Researcher: The binder covers a surface of helices and loops, with exposed aromatic rings beside a basic patch, on a serine/threonine protein phosphatase from Flavobacteriaceae.

The target sequence is: MRTLVVGDVHSGIRALEQLMDRANVSPEDHIIFLGDYVDGWSTAVETIDFLIQIKDTHNCTFIRGNHDELCREWLLTQRENPQWLAHGGTATRQSYLDANKDKWALHLDFYAGLENYHLANDNRLYLHAGYTNLKGIDFEYFEQSFYWDRTLWELATALSPDLEPTDPRFPKRLTHYKEVFIGHTPISKIKAVPPQNAANVWNVDTGAAFMGKLTMMDANTKEFWQSDPVHTFYPGERGRN

The starting 79-residue minibinder is: REEVLKALDKIFWEINFIIDILYENGIDPESIEQMRSFKQKVEDYLDENPDASDDEIREYVKQLYEEYKDNKYIREIFN

In silico complex, binder last:
Amino acid sequence: MRTLVVGDVHSGIRALEQLMDRANVSPEDHIIFLGDYVDGWSTAVETIDFLIQIKDTHNCTFIRGNHDELCREWLLTQRENPQWLAHGGTATRQSYLDANKDKWALHLDFYAGLENYHLANDNRLYLHAGYTNLKGIDFEYFEQSFYWDRTLWELATALSPDLEPTDPRFPKRLTHYKEVFIGHTPISKIKAVPPQNAANVWNVDTGAAFMGKLTMMDANTKEFWQSDPVHTFYPGERGRN
Amino acid sequence: REEVLKALDKIFWEINFIIDILYENGIDPESIEQMRSFKQKVEDYLDENPDASDDEIREYVKQLYEEYKDNKYIREIFN
């Protein structure tokens, strides 16, 4: 059984369909989506519809991203959020306004069921963004950090490659899990790049909302597949650019 | 204890949201660092004082706010 990790999708259903075909995804695979399913390209509702569909036919884990929670809040309250709209939410809002209202209730159930993190039996951690507590995820007092934090990736990338994990100066935050898989902070917004590793952290956000590709990675072998650059499926659209 | 943690959760949500706006726009990095420091100090207090009462936690956060109130974003959140 493969464990396949998918980075930020940002409404890029056309790229996601291509990617699932390229990786030859089957019902025997465990697919872990790292969140941010919406905000960017024009196909937000179609993206969630697809995820709901494959939940019934595949072994899926759906992690919560910050954009998913912002969208859920808008669906529940109809409260104007200028910053959400400026950062990809405009296309998502329009997608829902164009859709049948029956979709809203169905999708709210999907958003409510998202997981803040997944800790596998092999001590691999999967979450959208990170955690801030020195003692790990069990001690995180404020769970929104799991989908908003950027400091775990910042720490991992700032670490000297010469600093051994056994050194007393090694950051305790990076000592709890075999590996940590994240999205949220794109490696690049301006070009296609592969997923990246720093310390025990793997960043799978290869810029799907921007000028990059959507990535799927085997958590064990580190083999990865990518879509074509996502923007090429959406001519004339900005995404989050 | 449940009540004060719910109130802190709302404050942290607002802090995280503002940090992300500033980060995405590449502005005000000093304020980002101050807000991250505020959050870290609250978390450190909770870690060091697992039996603290609601009133003790509120008093600590109130004292911490006084240290950070020159930060306009923190001031707006506590407004």

Modeller: None of these binders has been made or tested; structures and outcomes alike are computed. Swapped residues belong to the binder, and their contact partners to the target.

Researcher: The first trial makes S31→A and E43→L in helix 2. S31 has no steady contact; E43 hydrogen-bonds to T132 and touches F142, near the target's E140. Which way does predicted affinity move?

Modeller: Upward, making this the working design. A31 stays clear, while L43 rests against Y141 and F142. Trading charge repulsion for hydrophobic contact probably helps, though neither swap is isolated.

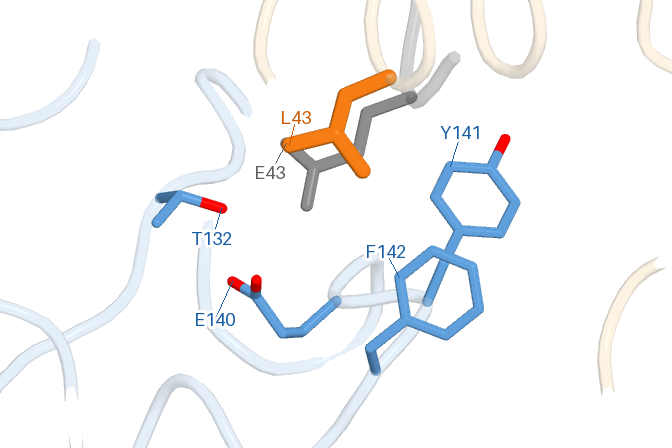
E43→L appears with target T132, E140, Y141 and F142 (old side chain gray, new orange, target blue). Here and below, any dashes link polar atoms that lie close in one sampled model; the text follows the consensus of the predictions, so the two can differ.

Researcher: N16 touches W148; F17, Q83 and W148; L46, Y141. E24 touches H87 and forms salt bridges with R150, K189 and R240. Would binding suffer with N16→I, F17→S, E24→Q and L46→S?

Modeller: Yes, predicted binding suffers greatly. No reliable bound arrangement emerges, perhaps because hydrophobic bulk and charge pairing disappear together.

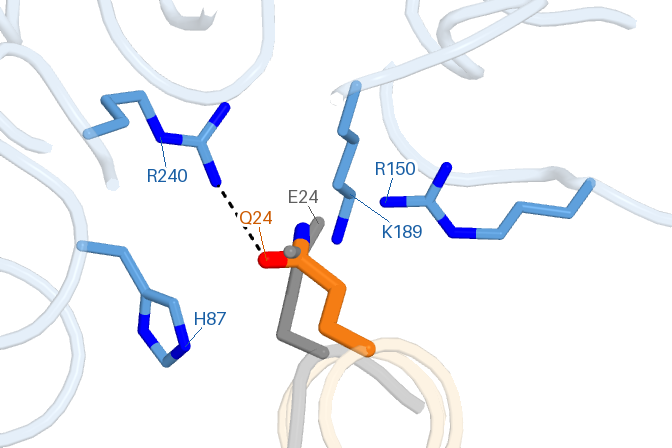
E24→Q appears with target H87, R150, K189 and R240.

Researcher: D9 contacts F142 and Q144; R36 touches T151 and pairs with E154. Up, down or flat after D9→Y and R36→E, plus E24→D at the basic patch and L46→Y beside target Y141?

Modeller: Predicted flat, so nothing is kept. Y9 adds a hydrogen bond to E143, but D24 loses the R150 bridge and E36 faces acidic E154. These may cancel.

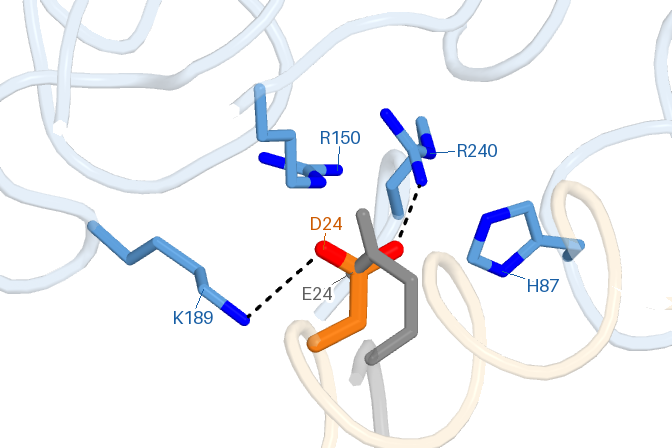
E24→D appears with target H87, R150, K189 and R240.

Researcher: F17 and I21 touch Q83, D20 meets W148 and pairs with R150, and N25 grazes H87. Are F17→Y, D20→Y, I21→L and N25→T harmful or helpful?

Modeller: Very harmful, as modelled. Both tyrosines gain hydrogen bonds, but their bulk and the lost D20 bridge may outweigh that.

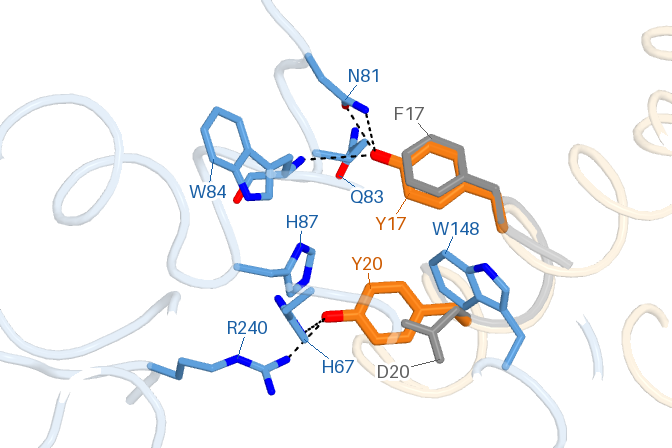
D20→Y and F17→Y appear with target H67, N81, W148 and R240.

Researcher: L5 grazes F142, I21 touches Q83, E24 bridges the basic patch and N25 brushes H87. How would binding shift with L5→M, I21→T, E24→N and N25→E?

Modeller: It is predicted to strengthen, and all four join the working design. M5 reaches Y141 and F142, and E25 lies against H87. Better packing may offset the salt bridges that N24 lacks.

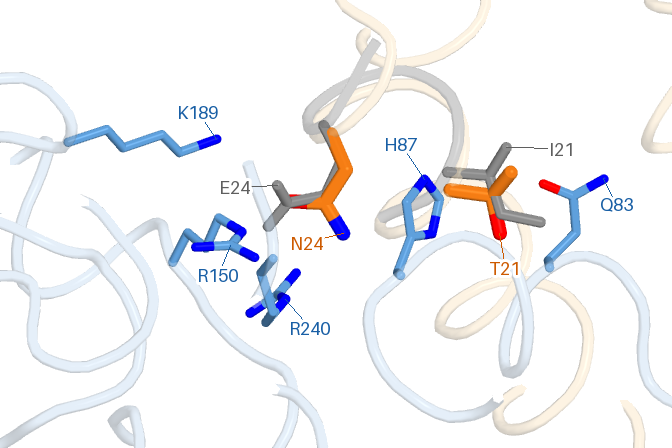
E24→N and I21→T appear with target Q83, H87 and R150.

Researcher: N24 touches H87, and R36 pairs with E154. Which way does affinity move with N24→E and R36→E?

Modeller: Nowhere; predicted affinity stays put, as does the working design. E24 regains its salt bridges while position 36 loses its own, possibly an even trade.

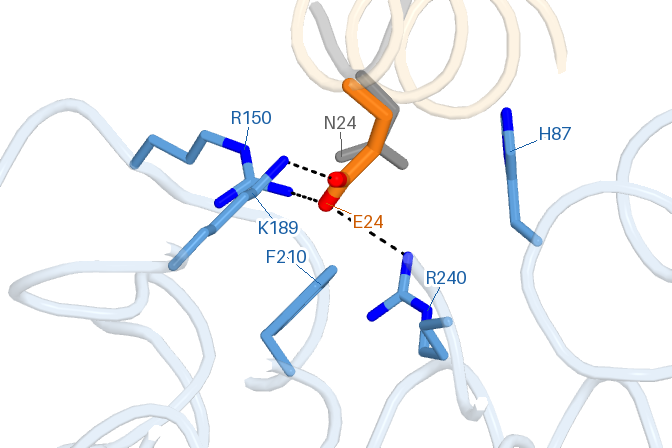
N24→E appears with target H87, R150, K189 and R240.

Researcher: K6 has no lasting partner, and Y23 lies against R150. Would binding suffer with K6→R and Y23→F?

Modeller: No, it is expected to hold steady; neither is kept. F23 still meets R150, suggesting the hydroxyl is dispensable.

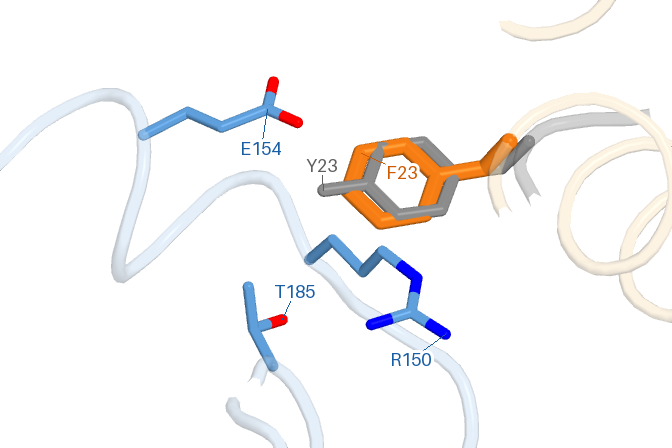
Y23→F appears with target R150, E154 and T185.

Researcher: L8 touches F142, and L46 both Y141 and F142. Up, down or flat after L8→I and L46→S?

Modeller: Sharply down, in the prediction. I8 retains F142, but S46 disengages, and binder L43 and D47 lose their packing against Y141. Serine is probably too small and polar to support this cluster.

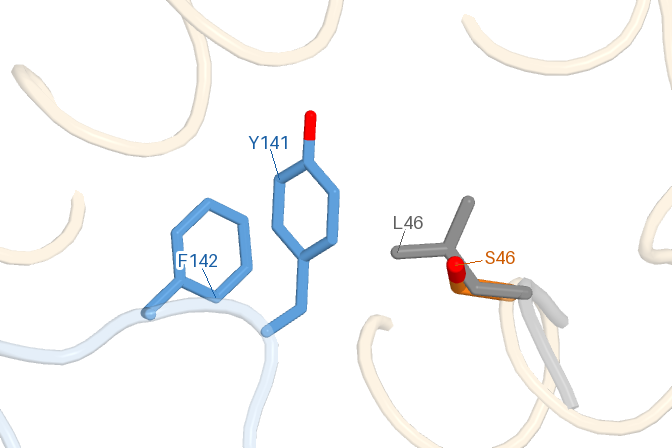
L46→S appears with target Y141 and F142.

Researcher: F12 touches F142; N16, Q144 and W148; F17, L70, Q83 and W148; E25, H87. Are F12→L, N16→H, F17→W and E25→T harmful or helpful?

Modeller: Very harmful to predicted binding. W17 loses L70 and T25 only brushes H87. Polar contacts appear elsewhere, so the size of the loss is not clearly explained.

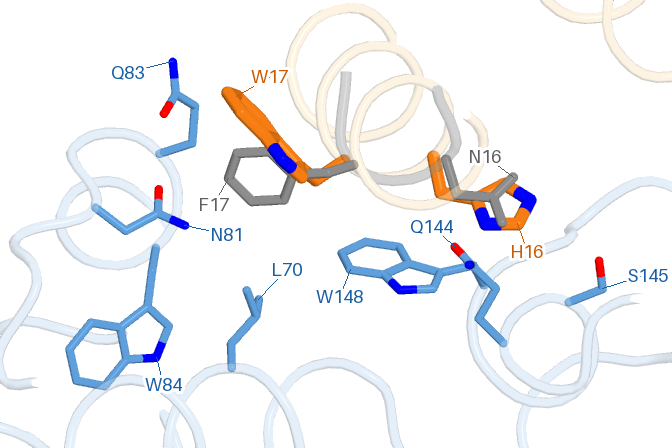
F17→W and N16→H appear with target L70, Q83, Q144 and W148.

Researcher: F17 sits against L70, Q83 and W148, Y23 against R150, and R36 against T151 and E154; Q40 has no steady partner. How would binding shift with F17→M, Y23→F, R36→E and Q40→F?

Modeller: It is expected to strengthen, giving a new working design. M17 and F23 keep those partners, F40 covers T132 and T151, and binder N24 gains hydrogen bonds to K189 and R240. Together these may outweigh placing E36 near the target's acidic D149.

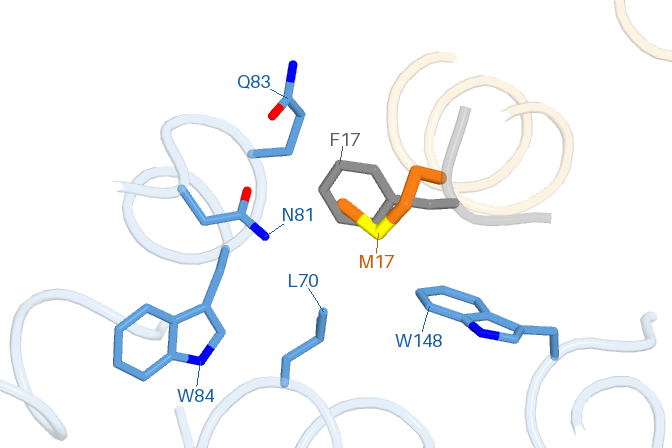
F17→M appears with target L70, Q83 and W148.

Researcher: M17, F23 and F40 hold those contacts, and L46 meets Y141 and F142. Which way does affinity move with M17→F, F23→M, F40→K and L46→K?

Modeller: Steeply downward, as computed. K40 loses steady contact and K46 loses F142. Charged lysines probably replace hydrophobic packing poorly; phenylalanine at 17 suits earlier designs and is less suspect.

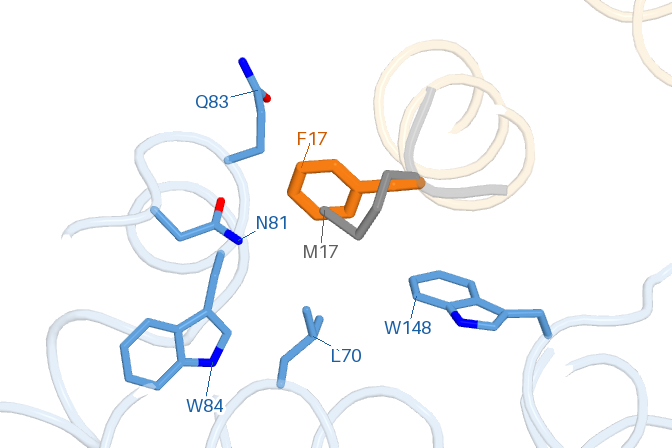
M17→F appears with target L70, N81, Q83 and W148.

Researcher: D9 and N16 hydrogen-bond to Q144, D20 pairs with R150, and L43 touches Y141 and F142. Would binding suffer with D9→I, N16→R, D20→N and L43→I?

Modeller: Yes, severely in the prediction, with no dependable placement of the binder. Removing acids while adding arginine near the basic patch is one possible cause.

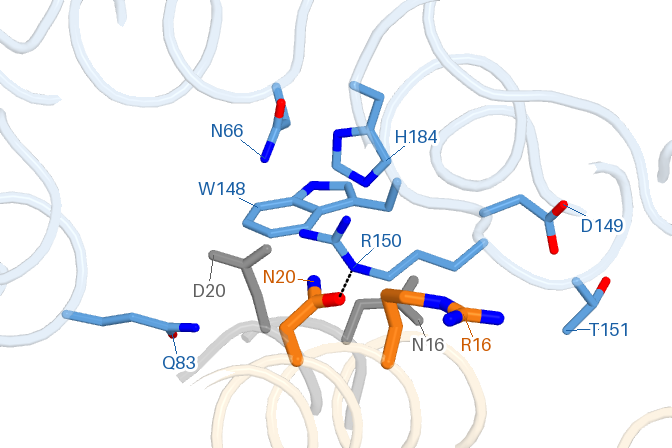
N16→R and D20→N appear with target W148, D149 and R150.

Researcher: F40 covers T132 and T151, while binder E33, K39 and L64 lack steady contacts. Up, down or flat after E33→A, K39→M, F40→L and L64→V?

Modeller: Flat, as modelled, and none is adopted. L40 reaches the same threonines, so an aromatic ring seems optional there.

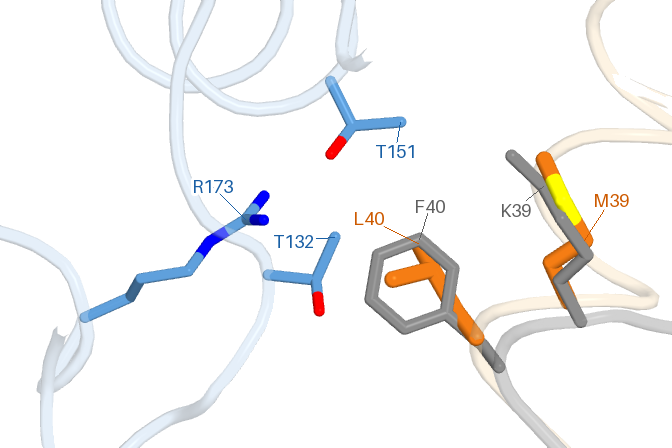
F40→L and K39→M appear with target T132, T151 and R173.

Researcher: W13 spans E69, L70, E73, Q144, Y147 and W148; M17 touches L70, Q83 and W148. Are W13→F and M17→L harmful or helpful?

Modeller: Neither; the prediction is roughly neutral, and the working design stands. Both lose partners but retain W148, and F13 keeps L70, which may be the packing that matters.

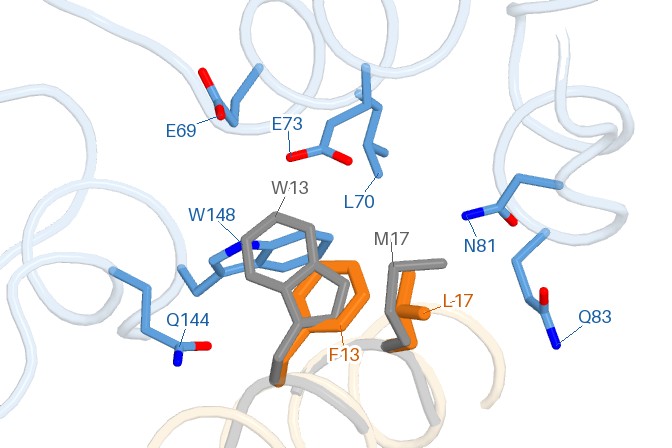
W13→F and M17→L appear with target L70, Q83, Q144 and W148.

Researcher: F12 and L43 touch F142, W13 and D20 touch W148, and D20 pairs with R150. How would binding shift with F12→Y, W13→F, D20→G and L43→R?

Modeller: It is not expected to shift, so none carries forward. G20 disengages and F13 loses W148, while R43 hydrogen-bonds to the T132 backbone but approaches positive R173. The contacts do not explain this tolerance.

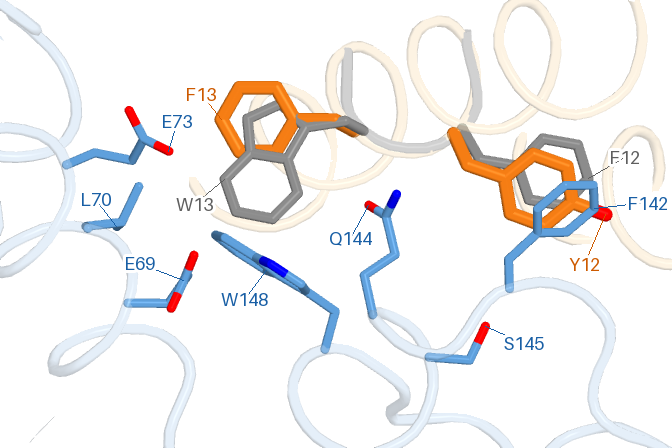
W13→F and F12→Y appear with target L70, F142, Q144 and W148.

Researcher: M5 touches Y141 and F142, D9 bonds to Q144, E25 grazes H87, and F40 covers T132 and T151. Which way does affinity move with M5→Q, D9→A, E25→G and F40→W?

Modeller: Far downward, by prediction. Q5 only skims the rings, A9 loses the side-chain hydrogen bond, G25 disengages, and W40 trades T151 for R173. Several losses probably add up.

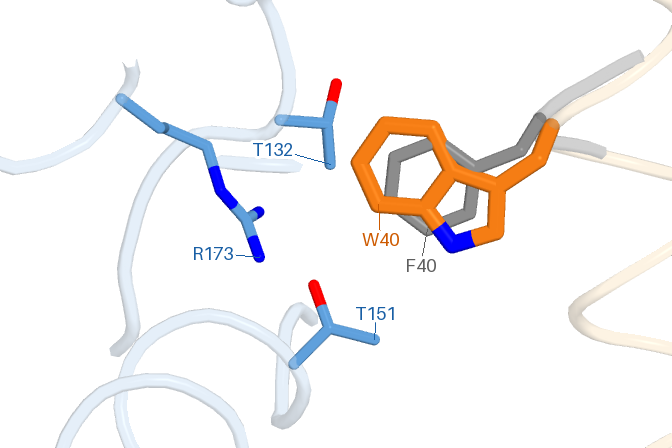
F40→W appears with target T132, T151 and R173.

Researcher: D9 bonds to Q144, N24 to K189 and R240, and L46 through backbone to Y141; F40 covers the threonines. Would binding suffer with D9→S, N24→L, F40→L and L46→Y?

Modeller: Yes, predicted binding suffers. S9 and L40 retain their partners. L24 gains packing but loses the R240 hydrogen bond, and Y46 loses F142 and the backbone bond, making these the likelier causes.

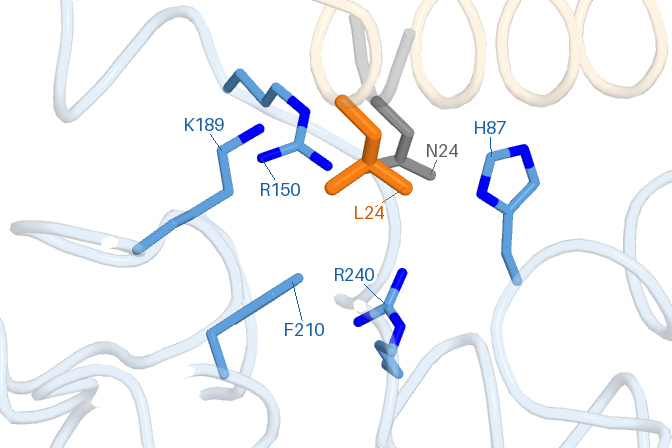
N24→L appears with target H87, K189, F210 and R240.

Researcher: Which design is best overall?

Modeller: The working design from the tenth trial, predicted to bind far better than the start. It carries L5→M, F17→M, I21→T, Y23→F, E24→N, N25→E, S31→A, R36→E, Q40→F and E43→L.

Its sequence is: REEVMKALDKIFWEINMIIDTLFNEGIDPEAIEQMESFKFKVLDYLDENPDASDDEIREYVKQLYEEYKDNKYIREIFN

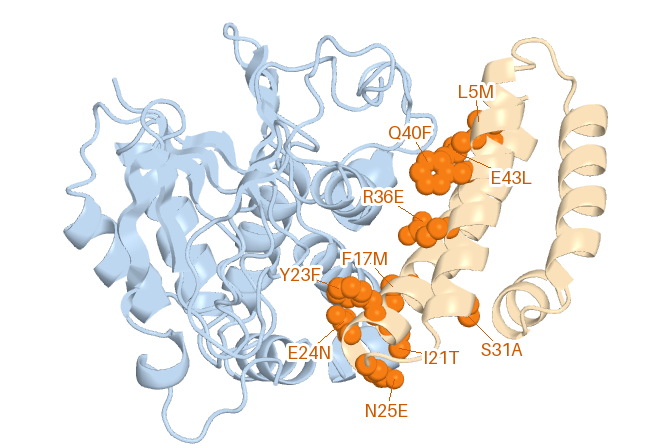
The final complex shows the target pale blue, the binder pale orange and changed side chains as orange spheres.

Researcher: What does this target want from a binder?

Modeller: The predictions favor hydrophobic side chains at binder positions 5, 8, 12, 43 and 46 around target Y141 and F142, edged by hydrogen bonds from binder D9 and D47. Near target L70 and W148, they favor an aromatic at 13, asparagine at 16, and methionine, phenylalanine or leucine at 17. Phenylalanine or leucine at 40 suits the target's threonines. At the basic patch, a ring at 23 and asparagine or an acid at 24 fare well, and individual salt bridges appear negotiable.

They disfavor serine or lysine at 46, lysine or tryptophan at 40, and serine, tyrosine or tryptophan at 17. Each comes with other swaps, so those warnings remain inferences.